Side-chain changes in a minibinder against a bacterial reductase

A tryptophan on a strand is the most distinctive residue of the site considered here, which also takes in a stretch of helix and neighbouring loops. The target is NADPH-dependent 7-cyano-7-deazaguanine reductase from an Elusimicrobiota bacterium, or possibly one domain of it, and the binder is a helical minibinder of 76 residues. All structures are generated by a model, and all effects on binding are predicted from them rather than measured.

Target sequence: MKSRIYTDKHAVGGLKEKLPVIEVFPNQYPNYEIKVEMPEFTSICPRTGLPDFGVISIRYIPKDWVAELKALKLYLNGYRNMGIFQENATNRILRDFTAAVGPVFCEVVGDFAARGGLTTKVTARYGQEPSLGIHNGQLLSKKS

Starting binder: NEEEEEEDRMYYELVAALRSNKRRYQRRLADAEKNSGPDSEEAVTYRKKVRSLERRIREEEAQHAEMLRERERARQ

Predicted starting complex, target first:
């Protein structure tokens, strides 16, 4: 992509592109945390056409559903040839993951290597982290 | 104002993803009911997922509506 003008289309690059489904299965246990890392995450910088490299970490507290790891890996690999800014990739991963999984809490961290001496760490969160609200050994949640 | 636009975009994108997921699981539910029966393990699981997505959509819409009311009050 050779556009040098930042527009709404440029700024939303990759946000609408189709990706593999994040499949889920029923959660059997309350009150635990899952952390998944993809140490070799890759996407394409929309500005330069060059690959961005980083580590994507997804930390979440499941409610009714758990992400199936093979499907999640395929989903994350779907970014490999996607022209998307690092901030947008991190936020899209959070959006898609939380939409698929419905967690109590989720944090996605994109830790990106940069050429020329700068690195970028993007953190996106959904929900309330319960470490401040544990009661009787259980995570605080809305009873239904 | 630009922060409000970004918040709104994030909201609309999330609800769109939830609705897309709901439609997918509704189709899977219909297939499971036809192929394996309404009380099959697959049908029960997909029905639970549809209900979960419906609840999530309502919750997100309610939170956004409250945020809009707070923005309107702050402008007065």
């Amino acid at each position: 992509m050779k556009s040098r003008i930042y527009t709404d289309k440029h700024a939303v690059g990759g946000l609408k592109e189709k990706l593999p489904v994040i499949e889920v299965f029923p959660n059997q246990y309350p009150n635990y945390e899952i952390k998944v890392e993809m140490p070799e995450f890759t996407s394409i910088c929309p500005r330069t056409g060059l690959p961005d490299f980083g580590v994507i970490s997804i930390r979440y507290i499941p409610k009714d559903w758990v992400a199936e790891l093979k499907a999640l890996k395929l989903y994350l690999n779907g970014y490999r040839n996607m022209g998307i800014f690092q901030e947008n990739a991190t936020n899209r991963i959070l959006r898609d993951f939380t939409a698929a999984v419905g967690p109590v809490f989720c944090e996605v961290v994109g830790d990106f290597a940069a050429r020329g001496g700068l690195t970028t760490k993007v953190t996106a969160r959904y929900g309330q982290e319960p470490s401040l609200g544990i009661h009787n050994g259980q995570l605080l949640s809305k009873k239904s | 104002n630009e922060e409000e636009e970004e918040e709104d975009r994030m909201y609309y994108e999330l609800v769109a993803a939830l609705r897309s997921n709901k439609r997918r699981y509704q189709r899977r539910l219909a297939d499971a009911e036809k192929n394996s029966g309404p009380d099959s393990e697959e049908a029960v699981t997909y029905r639970k997922k549809v209900r979960s997505l419906e609840r999530r959509i309502r919750e997100e819409e309610a939170q956004h509506a409250e945020m809009l009311r707070e923005r309107e009050r702050a402008r007065q």

Each variant makes one change to the parent, meaning the best design up to that point.

R24L, in the binder's first helix, is predicted to be advantageous. Both arginine and leucine rest against the target's Val21, and leucine plausibly suits this nonpolar neighbour better because it brings no charge. The gain comes although the binder's Asn21 loses its hydrogen bond to the backbone of target Ala99. This variant becomes the parent.

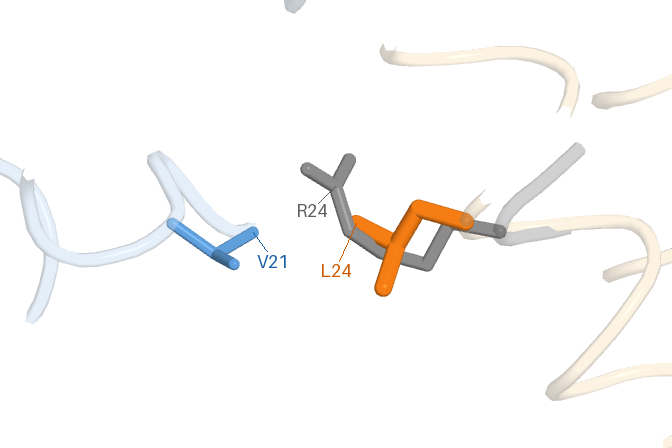
R24L beside target Val21, with the old side chain in gray, the new one in orange and the target in blue. Dashes in these pictures mark polar contacts in a single prediction; the text follows the consensus of the predictions, so the two can differ.

With R28F, also in the first helix, computed binding goes down sharply. The parent's Arg28 forms a salt bridge with target Glu23, which an uncharged aromatic ring cannot reproduce. The model finds no reliable placement for the variant, and arginine stays.

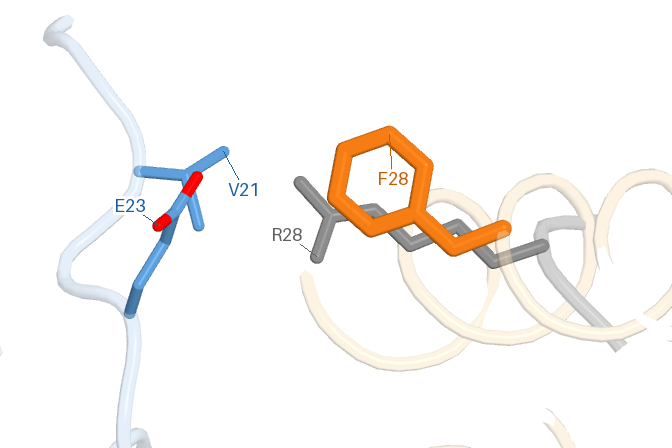
R28F with target Val21 and Glu23.

L24V is predicted to be neutral. Valine touches the target's Val21 as leucine does, suggesting that a smaller aliphatic side chain is enough for this contact. With nothing gained, the parent keeps Leu24.

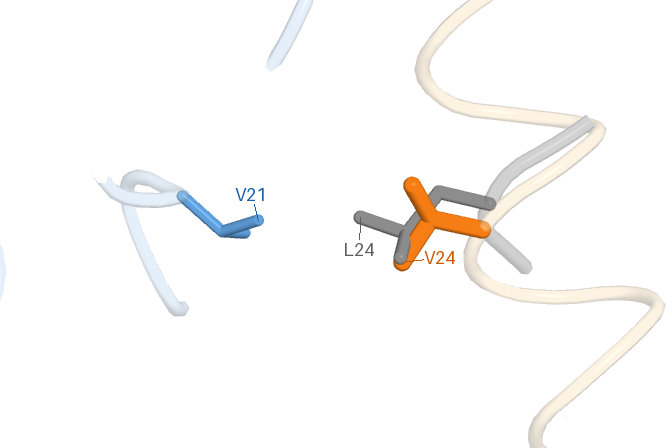
L24V next to target Val21.

The E13Q variant is less likely to bind, by the model. Glu13, in the binder's first helix, makes a salt bridge with target Arg95. Glutamine keeps nearly the same shape without the charge, yet the binder's position becomes uncertain, which points to a role for the charge. The change is dropped.

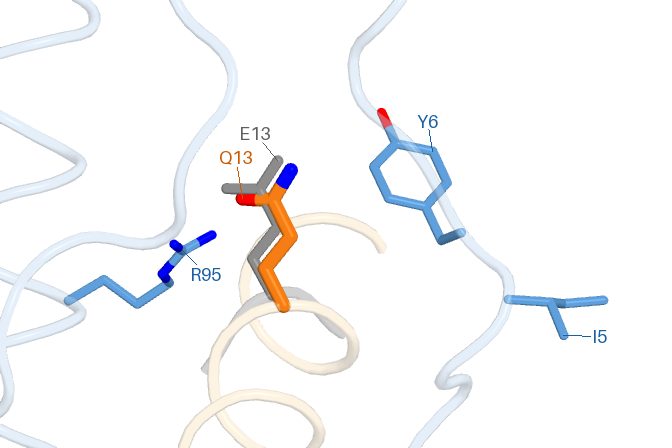
E13Q with target Ile5, Tyr6 and Arg95.

R28E is predicted to be strongly deleterious. The reversal of charge removes the salt bridge to target Glu23 and would presumably set two repelling carboxylates near each other. No dependable complex emerges, and the parent stands.

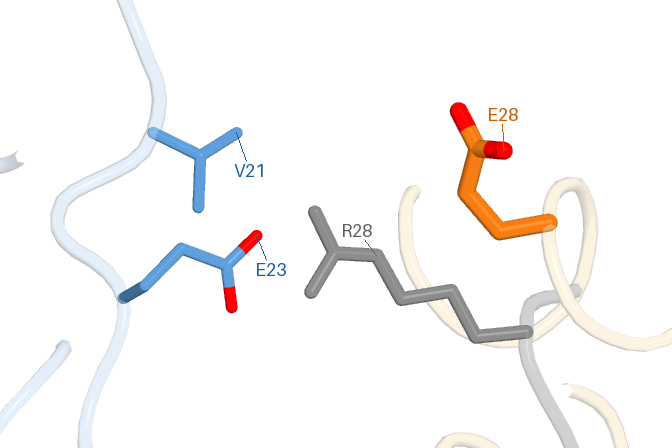
R28E near target Val21 and Glu23.

In the second helix, K49Y makes binding far less likely, by the model. The binder's Lys49 lies against target Val24 and Trp65 and donates a hydrogen bond to the backbone of Ala100. A flexible hydrocarbon stem ending in an amine can do both jobs, whereas a broad, rigid ring probably fits the space poorly. The variant cannot be placed with confidence and is set aside.

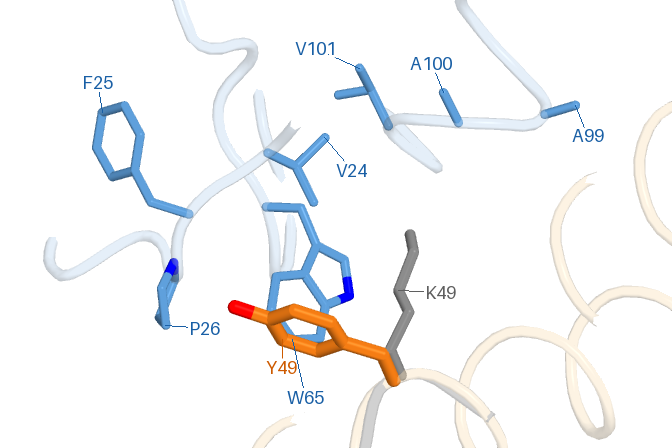
K49Y laid onto the parent's pose, among target residues including Val24, Trp65 and Ala100.

Computed binding falls steeply with E13V. Valine has no charge to pair with target Arg95, and its branching near the backbone is generally unfavorable in a helix. Either could contribute, though the modelled complex is too uncertain to say. The binder retains Glu13.

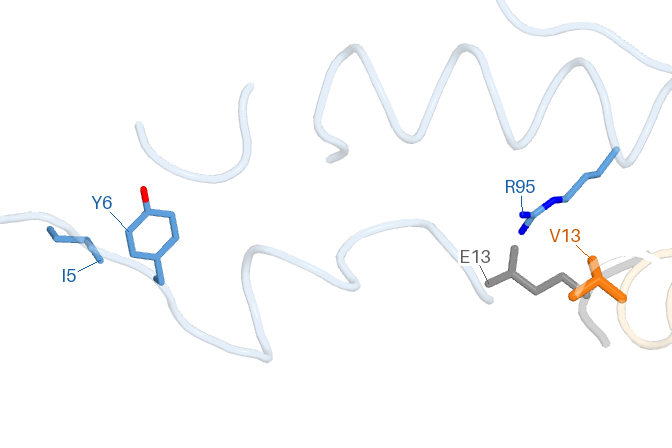
E13V alongside target Ile5, Tyr6 and Arg95.

N21K, in the first helix, is predicted to be damaging. The parent's Asn21 only grazes target Ala99 and Ala100, while the lysine meets the target's Phe53 in a different binding arrangement. A charged tip may be ill suited to the two alanines, but with the whole binder repositioned, no single contact explains the result. The change is not kept.

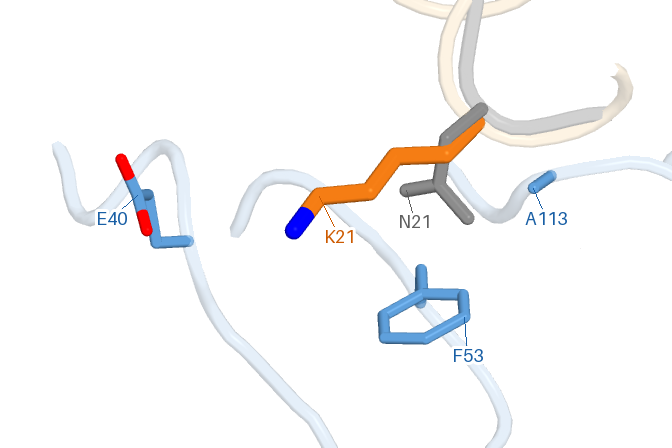
N21K with the old binder laid onto the new pose, near target Glu40, Phe53 and Ala113.

By the model, R28H is much less likely to bind than the parent. Histidine is shorter than arginine and mostly uncharged at neutral pH, so it is probably a poor partner for target Glu23. The binder has no well-defined placement, and the parent is unchanged.

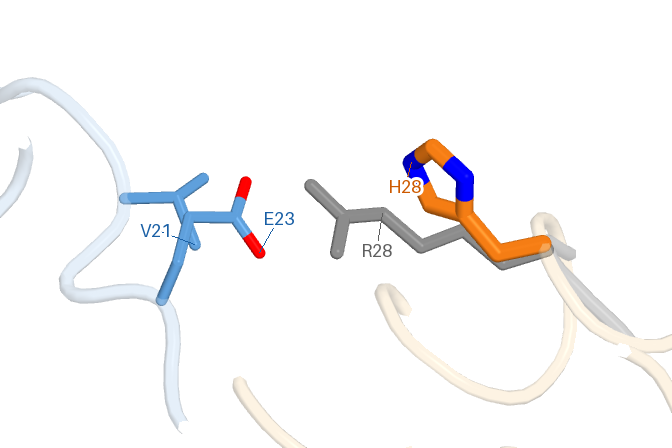
R28H superimposed on the parent's pose, with target Val21 and Glu23.

R9I is predicted to be tolerated, leaving computed binding about level. At this position early in the first helix, neither arginine nor isoleucine keeps up a contact with the target, which may be why so different a side chain matters so little. The parent keeps Arg9.

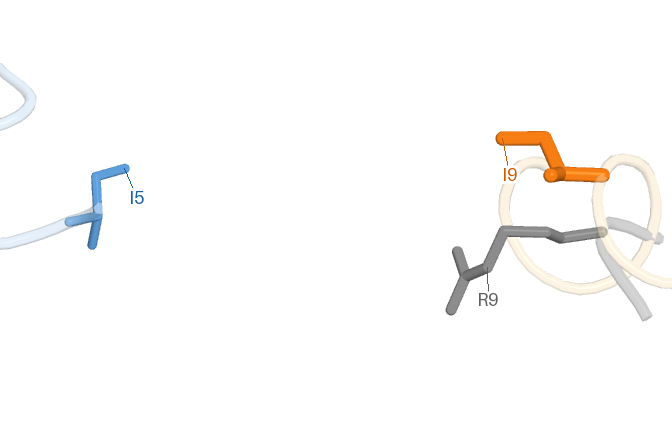
R9I with target Ile5.

R28K is predicted to be severely damaging. Lysine preserves the positive charge that pairs with target Glu23, yet the model no longer settles on a complex. Charge alone thus appears insufficient, and the salt bridge may need the longer reach of arginine or the paired hydrogen bonds of its flat guanidinium group. Arginine is retained.

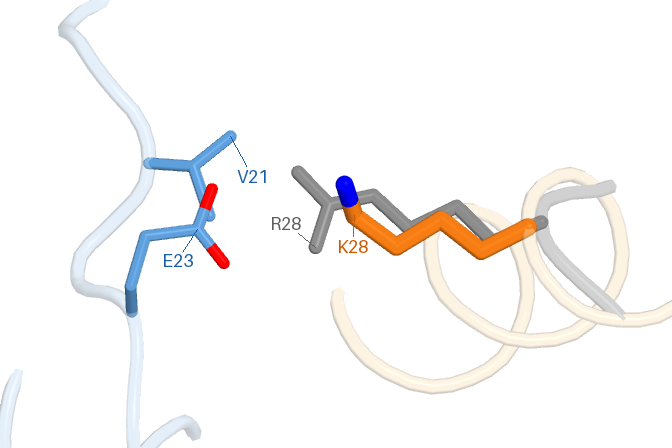
R28K overlaid on the parent's pose, beside target Val21 and Glu23.

With E13T, the design is far less likely to bind, by the model. Threonine is polar, but it is short, uncharged and branched like valine, and no reliable interface replaces the one with the bridge to target Arg95. The milder loss with glutamine suggests that length or helix preference counts alongside charge. The variant is discarded.

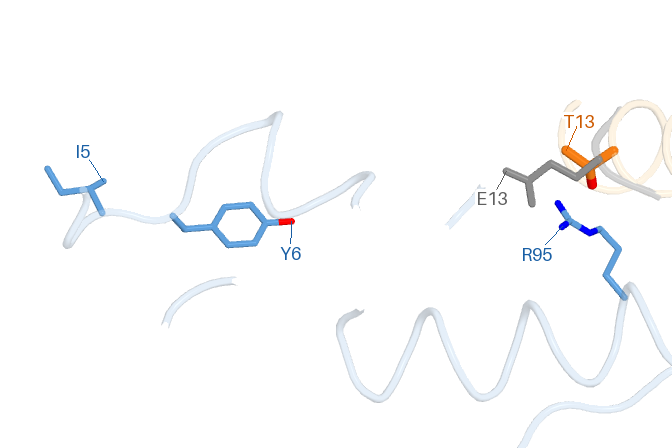
E13T near target Ile5, Tyr6 and Arg95.

R28S sends computed binding down by a wide margin. Serine offers neither the charge nor the length with which arginine engages target Glu23, and the binder's placement is again doubtful. Since a small side chain fares as poorly as the rings, the lost interaction is a likelier cause than crowding. The parent stays as it is.

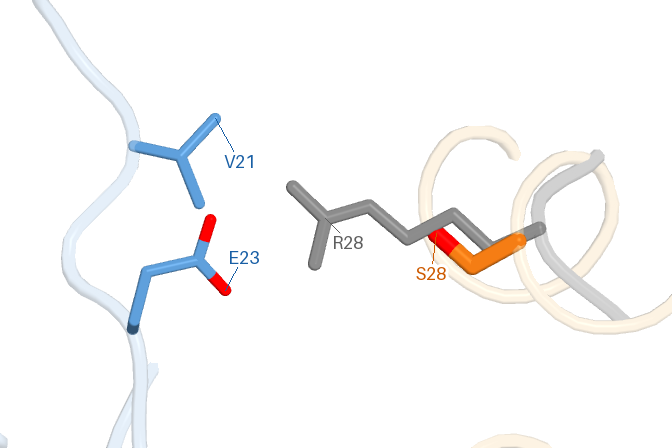
R28S laid onto the parent's pose, with target Val21 and Glu23.

L53F, in the second helix, is predicted to be highly deleterious. The binder's Leu53 merely brushes target Ala99, and the variant gives no trustworthy complex, so the contacts do not explain a loss this large. The bigger ring might disturb the packing between the binder's helices. Leucine remains.

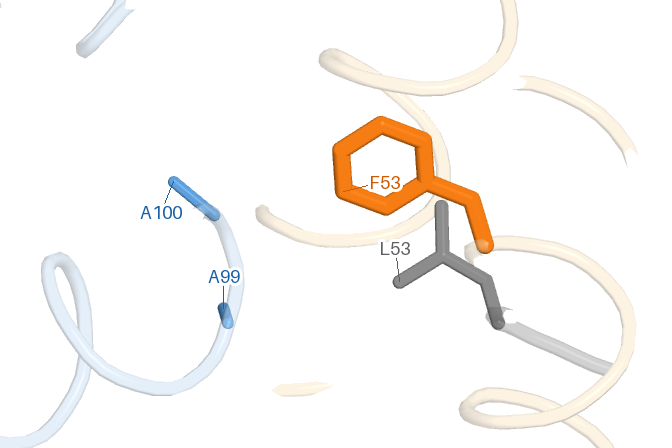
L53F beside target Ala99 and Ala100.

Computed binding goes down with L14V. In the parent, Leu14 of the first helix lies against target Tyr126. Valine is also nonpolar but shorter, so it may fail to reach the tyrosine, although the variant's placement is too unsure to show this. The change is not carried forward.

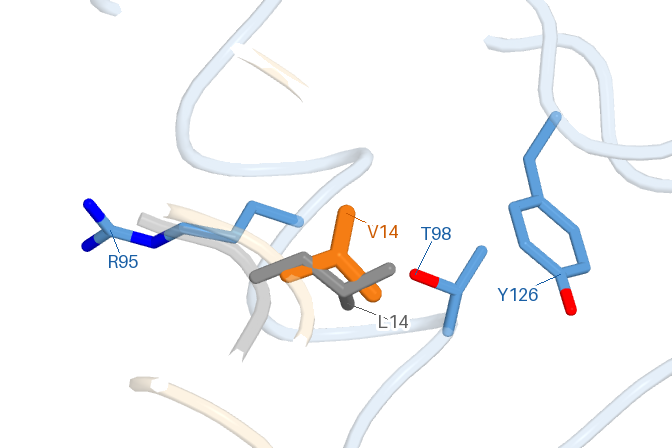
L14V with target Arg95, Thr98 and Tyr126.

N21Y is predicted to be strongly beneficial. Where asparagine hardly reaches target Ala99 and Ala100, tyrosine packs against both and against the target's Val21, and it forms a hydrogen bond to the backbone of target Ile22. The ring seems to cover these small nonpolar side chains while holding its hydroxyl at a polar partner, a combination that neither asparagine nor lysine supplies. This variant becomes the parent.

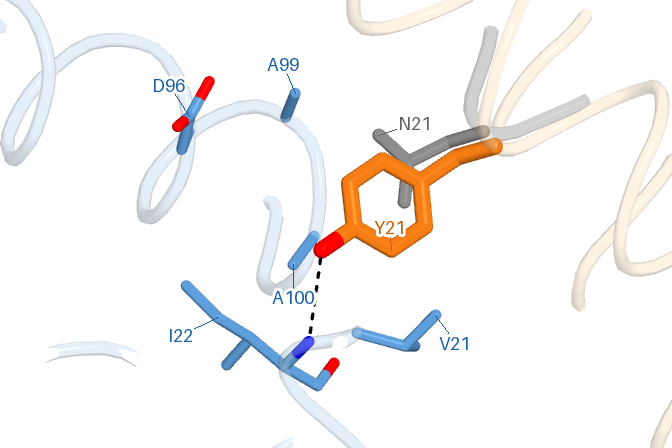
N21Y among target Val21, Ile22, Asp96, Ala99 and Ala100.

R56N, in the second helix, makes binding more likely, by the model. The binder's Arg56 hydrogen-bonds to target Tyr126 and the backbone of Thr98 and rests on Gly102, whereas asparagine only skims Gly102. Elsewhere, the binder's Leu14 gains a contact with target Thr98. The contacts lost at position 56 do not explain an improvement, but removing the long side chain may let the first helix sit more snugly. The change is kept.

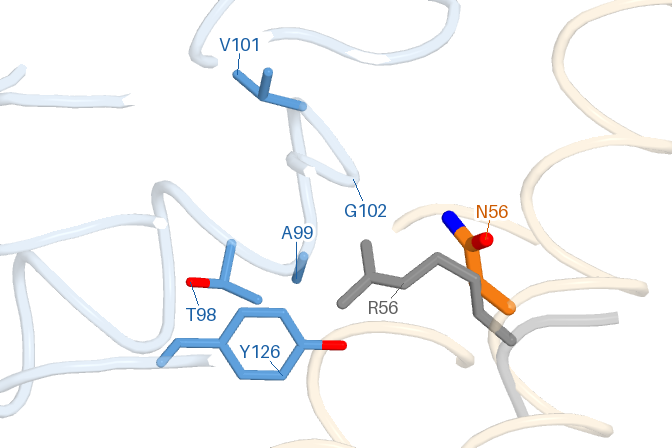
R56N with target Thr98, Ala99, Val101, Gly102 and Tyr126.

The best design overall carries R24L, N21Y and R56N, and by the model it is far more likely to bind than the starting design. Its interface is predicted with confidence.

Final binder: NEEEEEEDRMYYELVAALRSYKRLYQRRLADAEKNSGPDSEEAVTYRKKVRSLERNIREEEAQHAEMLRERERARQ

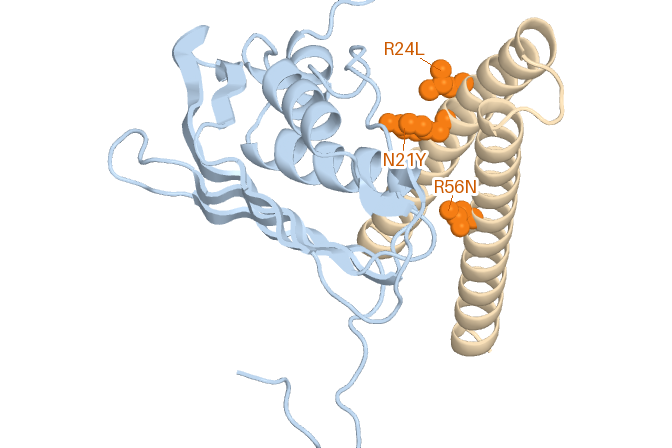
The whole final complex, with the target in pale blue, the binder in pale orange and the side chains that differ from the start as orange spheres.

Against this target, the predictions favor a first helix that lays nonpolar side chains over the target's Val21, Thr98, Ala99, Ala100 and Tyr126. Tyrosine at binder position 21 brings the largest predicted gain, joining ring packing to a backbone hydrogen bond. Position 14 prefers leucine to valine, while position 24 accepts either. Two charged binder residues accompany them: Arg28, facing target Glu23, and Glu13, which is favored over every replacement tried, although its salt bridge to target Arg95 is not among the final design's contacts.

On the second helix, the predictions favor lysine at position 49, which reaches the target's backbone at Ala100 and joins the binder's Thr45, Lys48 and Ser52 around target Trp65. Asparagine is preferred to arginine at position 56, despite touching less of the target. The binder's Arg55, Glu59 and Glu60 pair with target Asp64, Lys63 and Tyr126 respectively, but no variant tests them. The predictions argue against aromatic bulk at positions 49 and 53, lysine at 21, short branched residues at 13 and 14, and giving up Arg28, even for a residue of the same charge.